Researcher: What is the target, and where does the binder sit?

Modeller: It is RsfS, the ribosomal silencing factor of Pseudomonas. The binder, an antibody Fv, covers a helical stretch and neighbouring strands and loops. All structures and binding changes here are computed predictions, not observations.

Researcher: The target sequence is: MFMSKQKLSSEEIVDLAIAALEDVKGTDILKMDVRDKTSIADYMLICTGSSNRQLNALVENVREKVKAAGVQPLSEEGKGDSDWVLLDLGDVVVHVMTAASRQFYDLERLWQGAEQSRAASAAHHTPGHE

The starting design is: VH: QVQLVQSGAEVKKPGASVKVSCKASGYTSNLDAIHWVRQAPGQGLEWMGWIIPLLGLANYAQKVQGRVTMTADTSTSTAYMDLRSLRSDDTAVYYCARYDITLGLDVWGQGTTVTVSS VL: DIVMTQTPLSLSVTPGQPASISCKSSQSLLNLLGNTRLYWYLQKPGQPPQLLIYEASNRASGVPDRFSGSGSGTDFTLKISRVEAEDVGIYYCMQALFASVTFGQGTKVEIK

The predicted pose of the binder on its target:
Amino acid sequence: MFMSKQKLSSEEIVDLAIAALEDVKGTDILKMDVRDKTSIADYMLICTGSSNRQLNALVENVREKVKAAGVQPLSEEGKGDSDWVLLDLGDVVVHVMTAASRQFYDLERLWQGAEQSRAASAAHHTPGHE
Amino acid sequence: QVQLVQSGAEVKKPGASVKVSCKASGYTSNLDAIHWVRQAPGQGLEWMGWIIPLLGLANYAQKVQGRVTMTADTSTSTAYMDLRSLRSDDTAVYYCARYDITLGLDVWGQGTTVTVSS
Amino acid sequence: DIVMTQTPLSLSVTPGQPASISCKSSQSLLNLLGNTRLYWYLQKPGQPPQLLIYEASNRASGVPDRFSGSGSGTDFTLKISRVEAEDVGIYYCMQALFASVTFGQGTKVEIK
């Protein structure tokens, strides 16, 4: 038994990924609980980056931090000159997008969920405040 | 370089369903949305929705909401559009098209004619 | 939903003469990065649509320079400086600002 090698929970992976996105100055970071919407993941994170270069840096820092914590990323889509990069961590899927891509796809609205409602209630402020 | 090839023409009766396929060849990302657009005889283009193949996430036009299901099989690079409860005014050519954030709908399939008649 | 309105709906043009098609949107098509999300397509008889102009004013690869797009905000124009026989078909404007893509009604261009 590895006392120090226990598998991270999906919530712990989320928190680690959020911190890694913040380190690289990712903006408008949103956590969505998608357990009741899809079987692909427990959580989706959405983060805005200012350029495709920053998108790659955001993803790379998430990758480095989760690997250091014993989480092996499963796949990555959209690298290079992309306006949307996806990092699959298994229980957590991380989306880094330009503002234009985020505006167009509006993943937050399409994945409509308890997480948006819970986040709005927990924040005790009006919906749509940024 | 990227090519979209659709399934063949279909003749259906009212109340039936049709499933049209759209196979991508060449280099395309599973994050590239595949749109479905139809055109009734002598009419304009009508957007039906899109799917992001990697996520299985679809967005439907309000007019067809509830009757359409869009799916994808990433292992075969094939998107599908399933339209149920067919009516005569569903008679149209159905196109798939790849979405690019800069170029918009830049690659189109050849179209699939669906005829709904008694 | 963003409504796209094309005028005219039909044009009959003598070969070699110019043509102009207007497209108006019910709201601005400028996105958060300053890009105008307006596209022009040509559907030749018996063919799927093909991209002519992206982001209001940029010609797609292989499109002749007799085609040009202009406009901003809500008012857009496609111009053909000299109409040729192969330009016959139906022209559509399209917006891609939000996830719900919308086409104009189409403008049929015929040779007179």

Modeller: Numbering is sequential along each chain, not an antibody scheme. Binder residues carry VH or VL; the rest are the target's.

Researcher: Is the interaction likely to be reinforced by VH W50I + VH N59Y + VL N31M?

Modeller: No, likely severely undermined. In CDR-H2, VH Trp50 originally lies against Tyr105 and Leu110, and VH Asn59 against Leu110, while VL Asn31 in CDR-L1 only grazes the target. The mutant cannot be placed reliably. Losing the broad indole may matter, but no substitution is isolated.

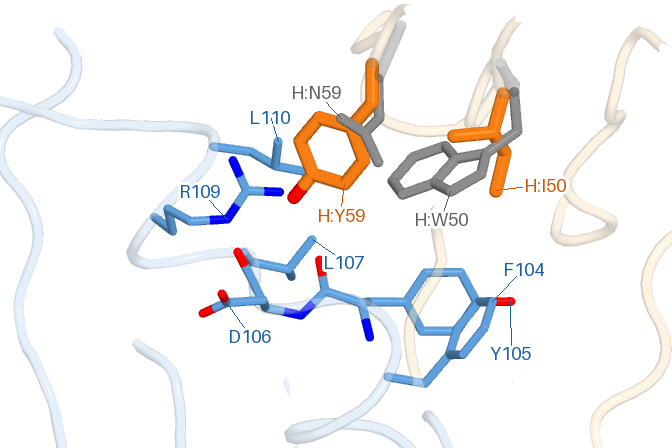
VH N59Y + VH W50I overlaid on the earlier pose near Tyr105 and Leu110, with old side chains gray, new ones orange and target residues blue. Only one of the repeated predictions is pictured each time, with dashes for its possible hydrogen bonds; only those that persist from model to model count as bonds in the text.

Researcher: Would VL L32S + VL F98L leave binding unaffected?

Modeller: Yes, essentially, in the prediction. VL Ser32 trades leucine's packing against Ala99 and Gln103 for further hydrogen bonding to Gln103. In CDR-L3, VL Leu98 only brushes Gln103, where the ring rested. Gains and losses may cancel, and the starting design remains the template.

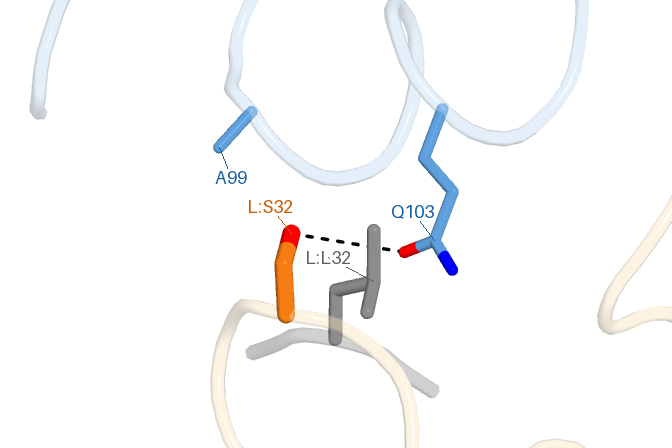
VL L32S beside Ala99 and Gln103.

Researcher: What would you anticipate from VL L33M + VL L97Y?

Modeller: Essentially no predicted change, so neither is kept. VL Met33 extends leucine's contact with Ala100 to Ala99, and VL Tyr97 turns a glancing contact with Gln103 into a hydrogen bond. These additions don't explain the flat result.

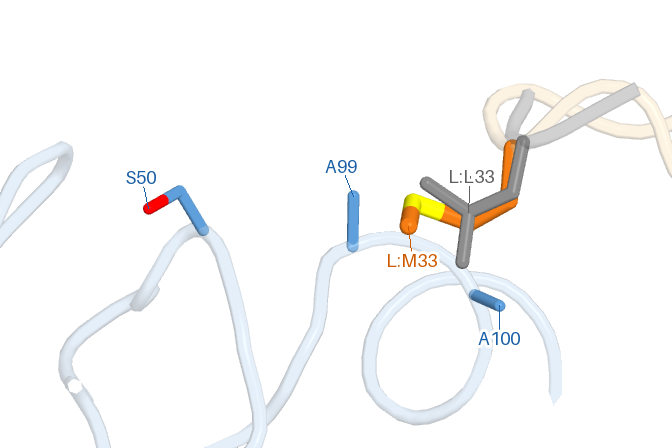
VL L33M with Ser50, Ala99 and Ala100.

Researcher: Is VH N30L + VL L32S bad news for binding?

Modeller: No, it is predicted good news, and becomes the template. In CDR-H1, VH Asn30 hardly reaches Glu77, whereas leucine packs against it and adds a backbone hydrogen bond. VL Ser32 hydrogen-bonds to Gln103, giving up leucine's packing, and VH Ile101 gains Ala100 and Phe104. Closer seating of VH may explain the gain, though neither substitution earns sole credit.

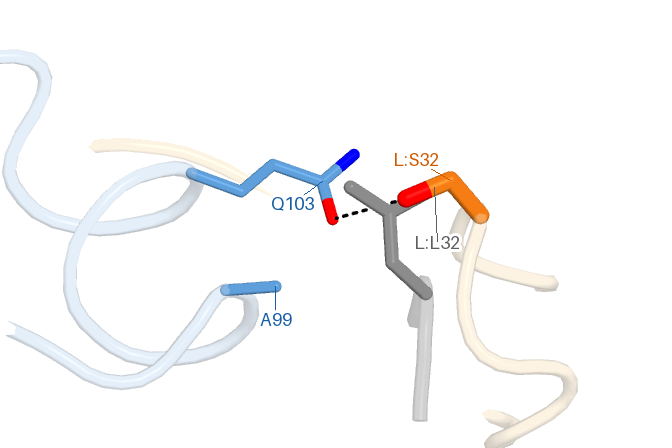
VL L32S next to Ala99 and Gln103.

Researcher: What happens to binding in the VH D32K mutant?

Modeller: It likely goes up, and the lysine is kept. Neither residue at this CDR-H1 position makes a lasting target contact, although VH Tyr99 regains a contact with Tyr105 that the template had lost. Positive charge may better suit a site bearing Glu77, Asp81 and Asp83, but that is inference.

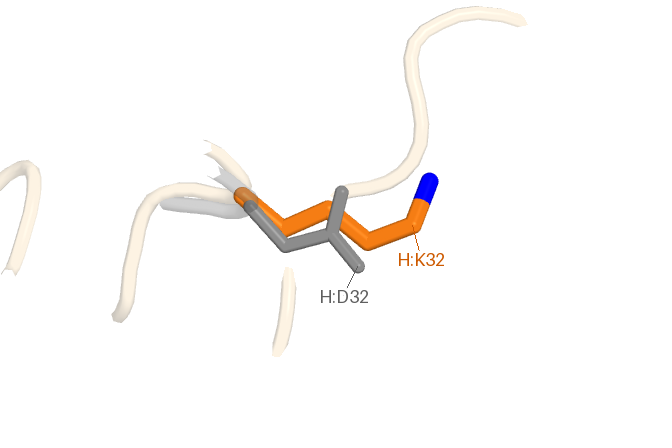
VH D32K, with no target residue close enough to draw.

Researcher: True or false: VH L57Q + VL S32H + VL F98S would boost affinity.

Modeller: False; predicted affinity drops, so the template stands. VH Gln57 still meets Leu110, and VL His32 still bonds to Gln103, but VL Ser98 loses the ring's contacts with Gln103 and Asp106. The backbone hydrogen bond from VL Ala99 to target Phe104 also disappears, suggesting a loosened CDR-L3.

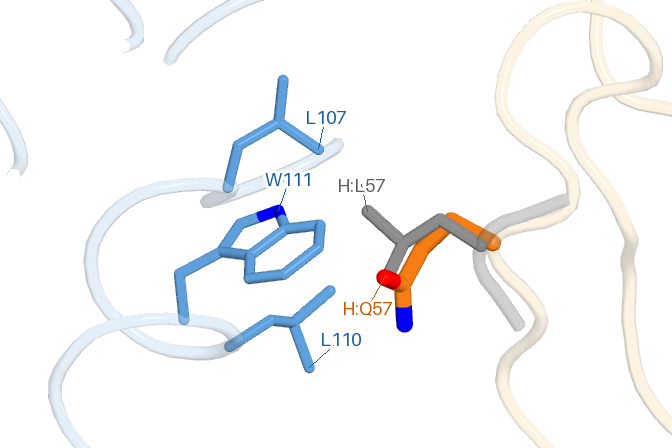
VH L57Q with Leu107, Leu110 and Trp111.

Researcher: Is VH Y27F + VH L57F + VH N59D likely to strengthen the interaction?

Modeller: No, it likely weakens it. VH Phe57 leaves Leu110 for Met44, Leu107 and Trp111, while VH Asp59 keeps its Leu110 contact, perhaps unfavourably placing charge beside a hydrophobic residue. VH position 27 stays off the target, but nearby VH Leu30 loses its hydrogen bond to Glu77.

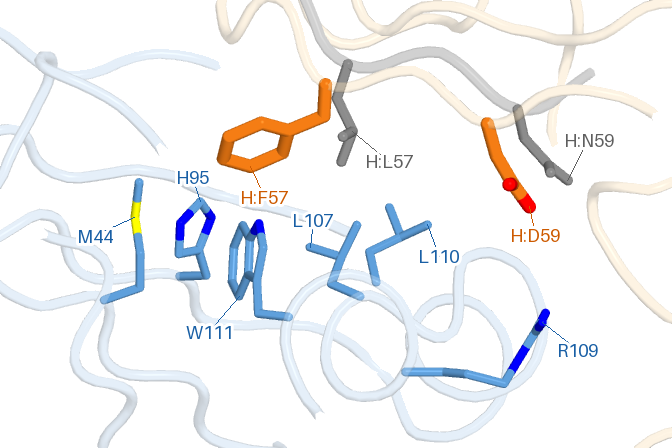
VH L57F + VH N59D among Met44, Leu107, Leu110 and Trp111.

Researcher: Is it true that VH L31Y + VH W50F + VH L57W would leave binding unaffected?

Modeller: No, modelled binding falls steeply. VH Leu31 nestles among Glu77, Trp84, Val85 and Leu86; tyrosine retains only Trp84, turning toward Ser82 and hydrogen-bonding to Asp83. VH Phe50 loses Tyr105, and VH Leu30 loses Glu77. The wider hydrophobic reach of VH Trp57 apparently cannot compensate.

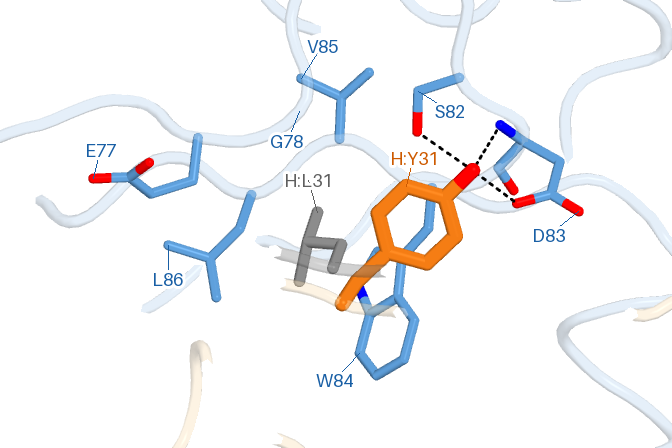
VH L31Y with Glu77, Asp83, Trp84 and Leu86.

Researcher: What would you expect from VH L30N + VH I101R?

Modeller: A large predicted decline. VH Asn30 largely releases Glu77. In CDR-H3, VH Ile101 spans Asp83, Ala100, Ser101 and Phe104; arginine forms salt bridges with Asp81 and Asp83 but abandons the helix, and the pose shifts. Charge pairing seems a poor replacement for the packing lost at both positions.

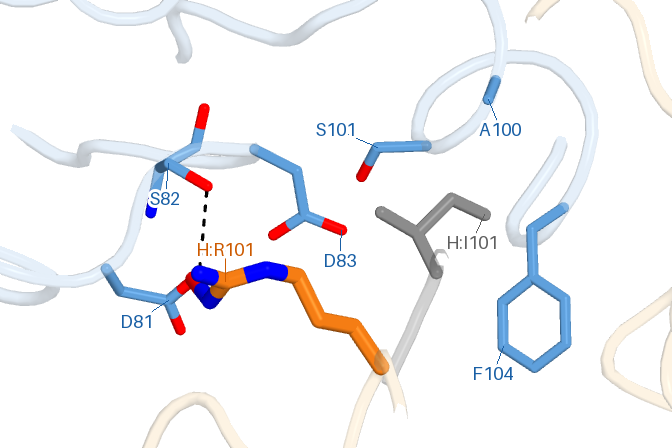
VH I101R with Asp81, Asp83, Ala100 and Phe104.

Researcher: Does VH N59L + VH Y99K spell bad news?

Modeller: Yes, predicted binding is far worse. VH Asn59 touches Leu110 in the template, and VH Tyr99 rests against Phe104 and Tyr105. The mutant has no dependable pose, so I can only suspect that lysine's charge suits those rings badly.

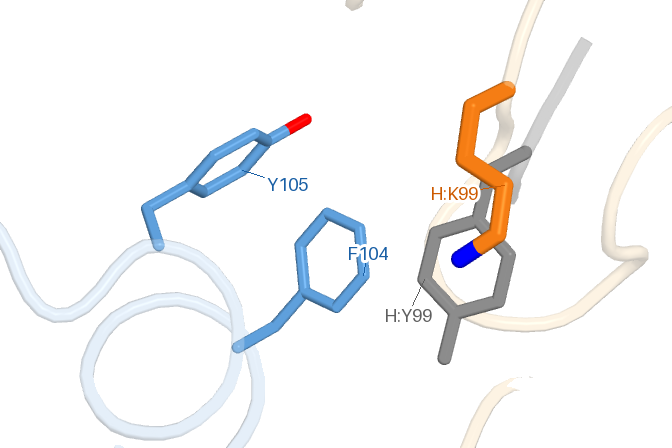
VH Y99K beside Phe104 and Tyr105.

Researcher: What happens with VH A58P?

Modeller: Binding likely stays put, and so does the template. Neither alanine nor proline at this CDR-H2 position steadily engages the target.

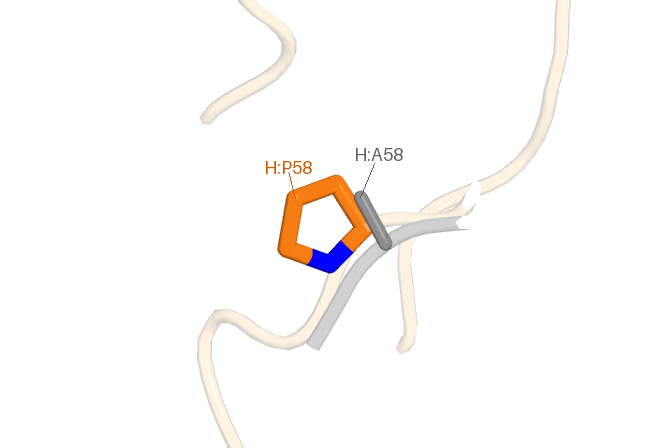
VH A58P, with no target residue near enough to show.

Researcher: True or false: VH L30W + VH L31F would raise affinity.

Modeller: False; computed affinity falls sharply. VH Trp30 loses leucine's hold on Glu77. VH Phe31 keeps Glu77 and Trp84 but exchanges Val85 and Leu86 for Gly78. The rings may be too bulky to settle against these strands together.

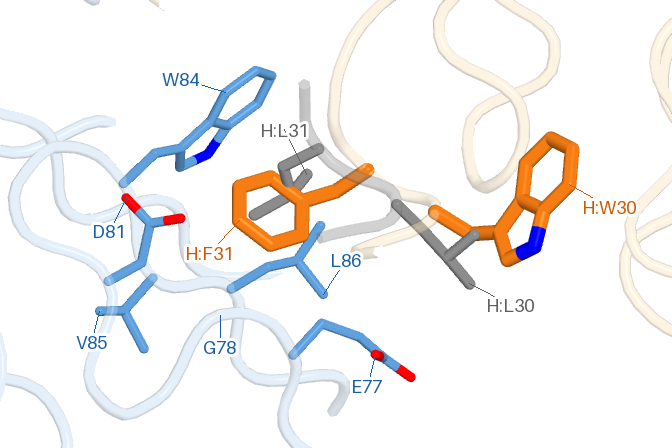
VH L31F + VH L30W near Glu77, Trp84, Val85 and Leu86.

Researcher: Is the interaction likely to be reinforced by VH S29N + VH Y99F?

Modeller: Yes, likely reinforced, and both are carried forward. VH Asn29 in CDR-H1 skims Glu77 and Gly78 as serine does, and now Ser82 too. VH Phe99 keeps Phe104 but loses Tyr105. Shedding a hydroxyl could suit this hydrophobic spot, but the contacts don't explain the gain.

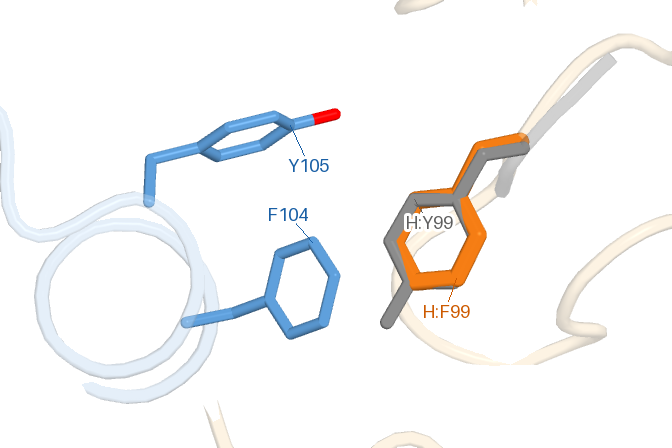
VH Y99F beside Phe104 and Tyr105.

Researcher: Would VL S32L + VL L33E + VL F98N leave binding as it is?

Modeller: No, predicted binding rises, making this the template. VL Glu33 retains leucine's packing against Ala99 and Ala100 and adds hydrogen bonds to their backbone, plausibly capping the helix's start, where exposed amides welcome a carboxylate. The restored VL Leu32 packs against Gln103 with a backbone hydrogen bond, and VL Asn98 replaces ring contact with a hydrogen bond to Gln103. The pose also shifts, bringing VH Trp50 onto Phe104 and VH Phe99 onto Tyr105, so the credit is shared.

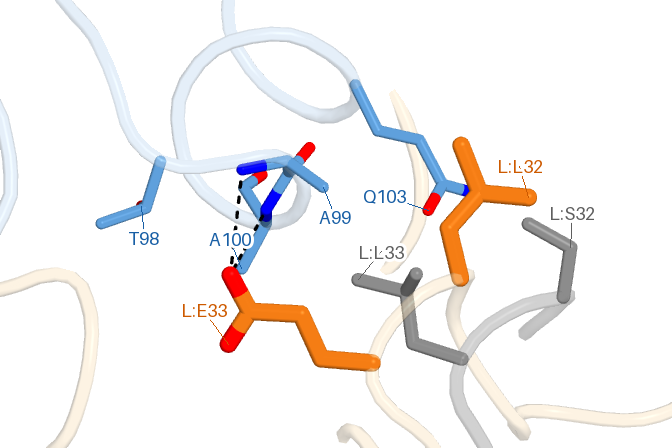
VL L33E + VL S32L with Thr98, Ala99, Ala100 and Gln103.

Researcher: Is VL N31I + VL E33K bad news for binding?

Modeller: Yes, by prediction. VL Ile31 sits closer to Ala100 and Gln103 than asparagine does, but VL Lys33 loses the backbone hydrogen bonds and VL Leu32 parts from Gln103. That fits the capping idea, since lysine cannot accept such bonds.

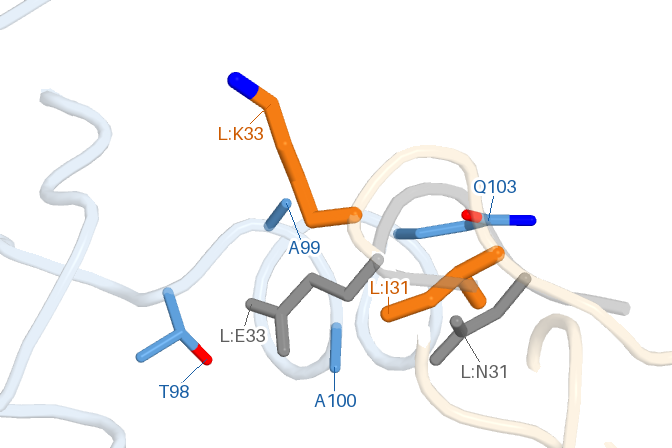
VL E33K + VL N31I with Thr98, Ala99, Ala100 and Gln103.

Researcher: Which design is best overall?

Modeller: The one carrying VH S29N + VH N30L + VH D32K + VH Y99F + VL L33E + VL F98N. It is predicted to bind far better than the start, with a confidently modelled interface: VH: QVQLVQSGAEVKKPGASVKVSCKASGYTNLLKAIHWVRQAPGQGLEWMGWIIPLLGLANYAQKVQGRVTMTADTSTSTAYMDLRSLRSDDTAVYYCARFDITLGLDVWGQGTTVTVSS VL: DIVMTQTPLSLSVTPGQPASISCKSSQSLLNLEGNTRLYWYLQKPGQPPQLLIYEASNRASGVPDRFSGSGSGTDFTLKISRVEAEDVGIYYCMQALNASVTFGQGTKVEIK

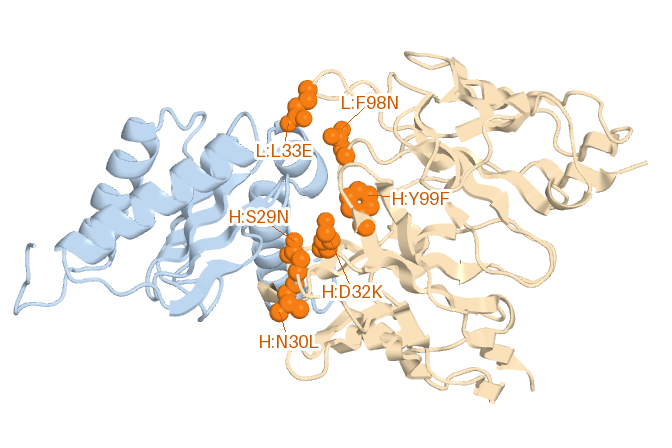
The final complex, with the target pale blue, the binder pale orange and side chains that differ from the start as orange spheres.

Researcher: What does this target want from a binder?

Modeller: The predictions favour a hydrophobic centre with polar edges. Leucines at VH 30, 31, 54 and 55 cover the strands around Glu77, Trp84 and Leu86. Aromatic VH Trp50 and VH Phe99 meet Phe104 and Tyr105, VH Leu57 covers Leu110, and VH Ile101 bridges loop and helix. At the edges, they favour VL Glu33 at the helix's start, VL Asn98 bonding to Gln103, VH Asn29 bonding to Asp81, and lysine over aspartate at VH 32.

They argue against bulky rings at VH 30 and 31, shrinking VH Trp50, losing VL Ala99's backbone bond to Phe104, and positive charge at VH 99, VH 101 or VL 33, though each warning comes from substitutions made in combination.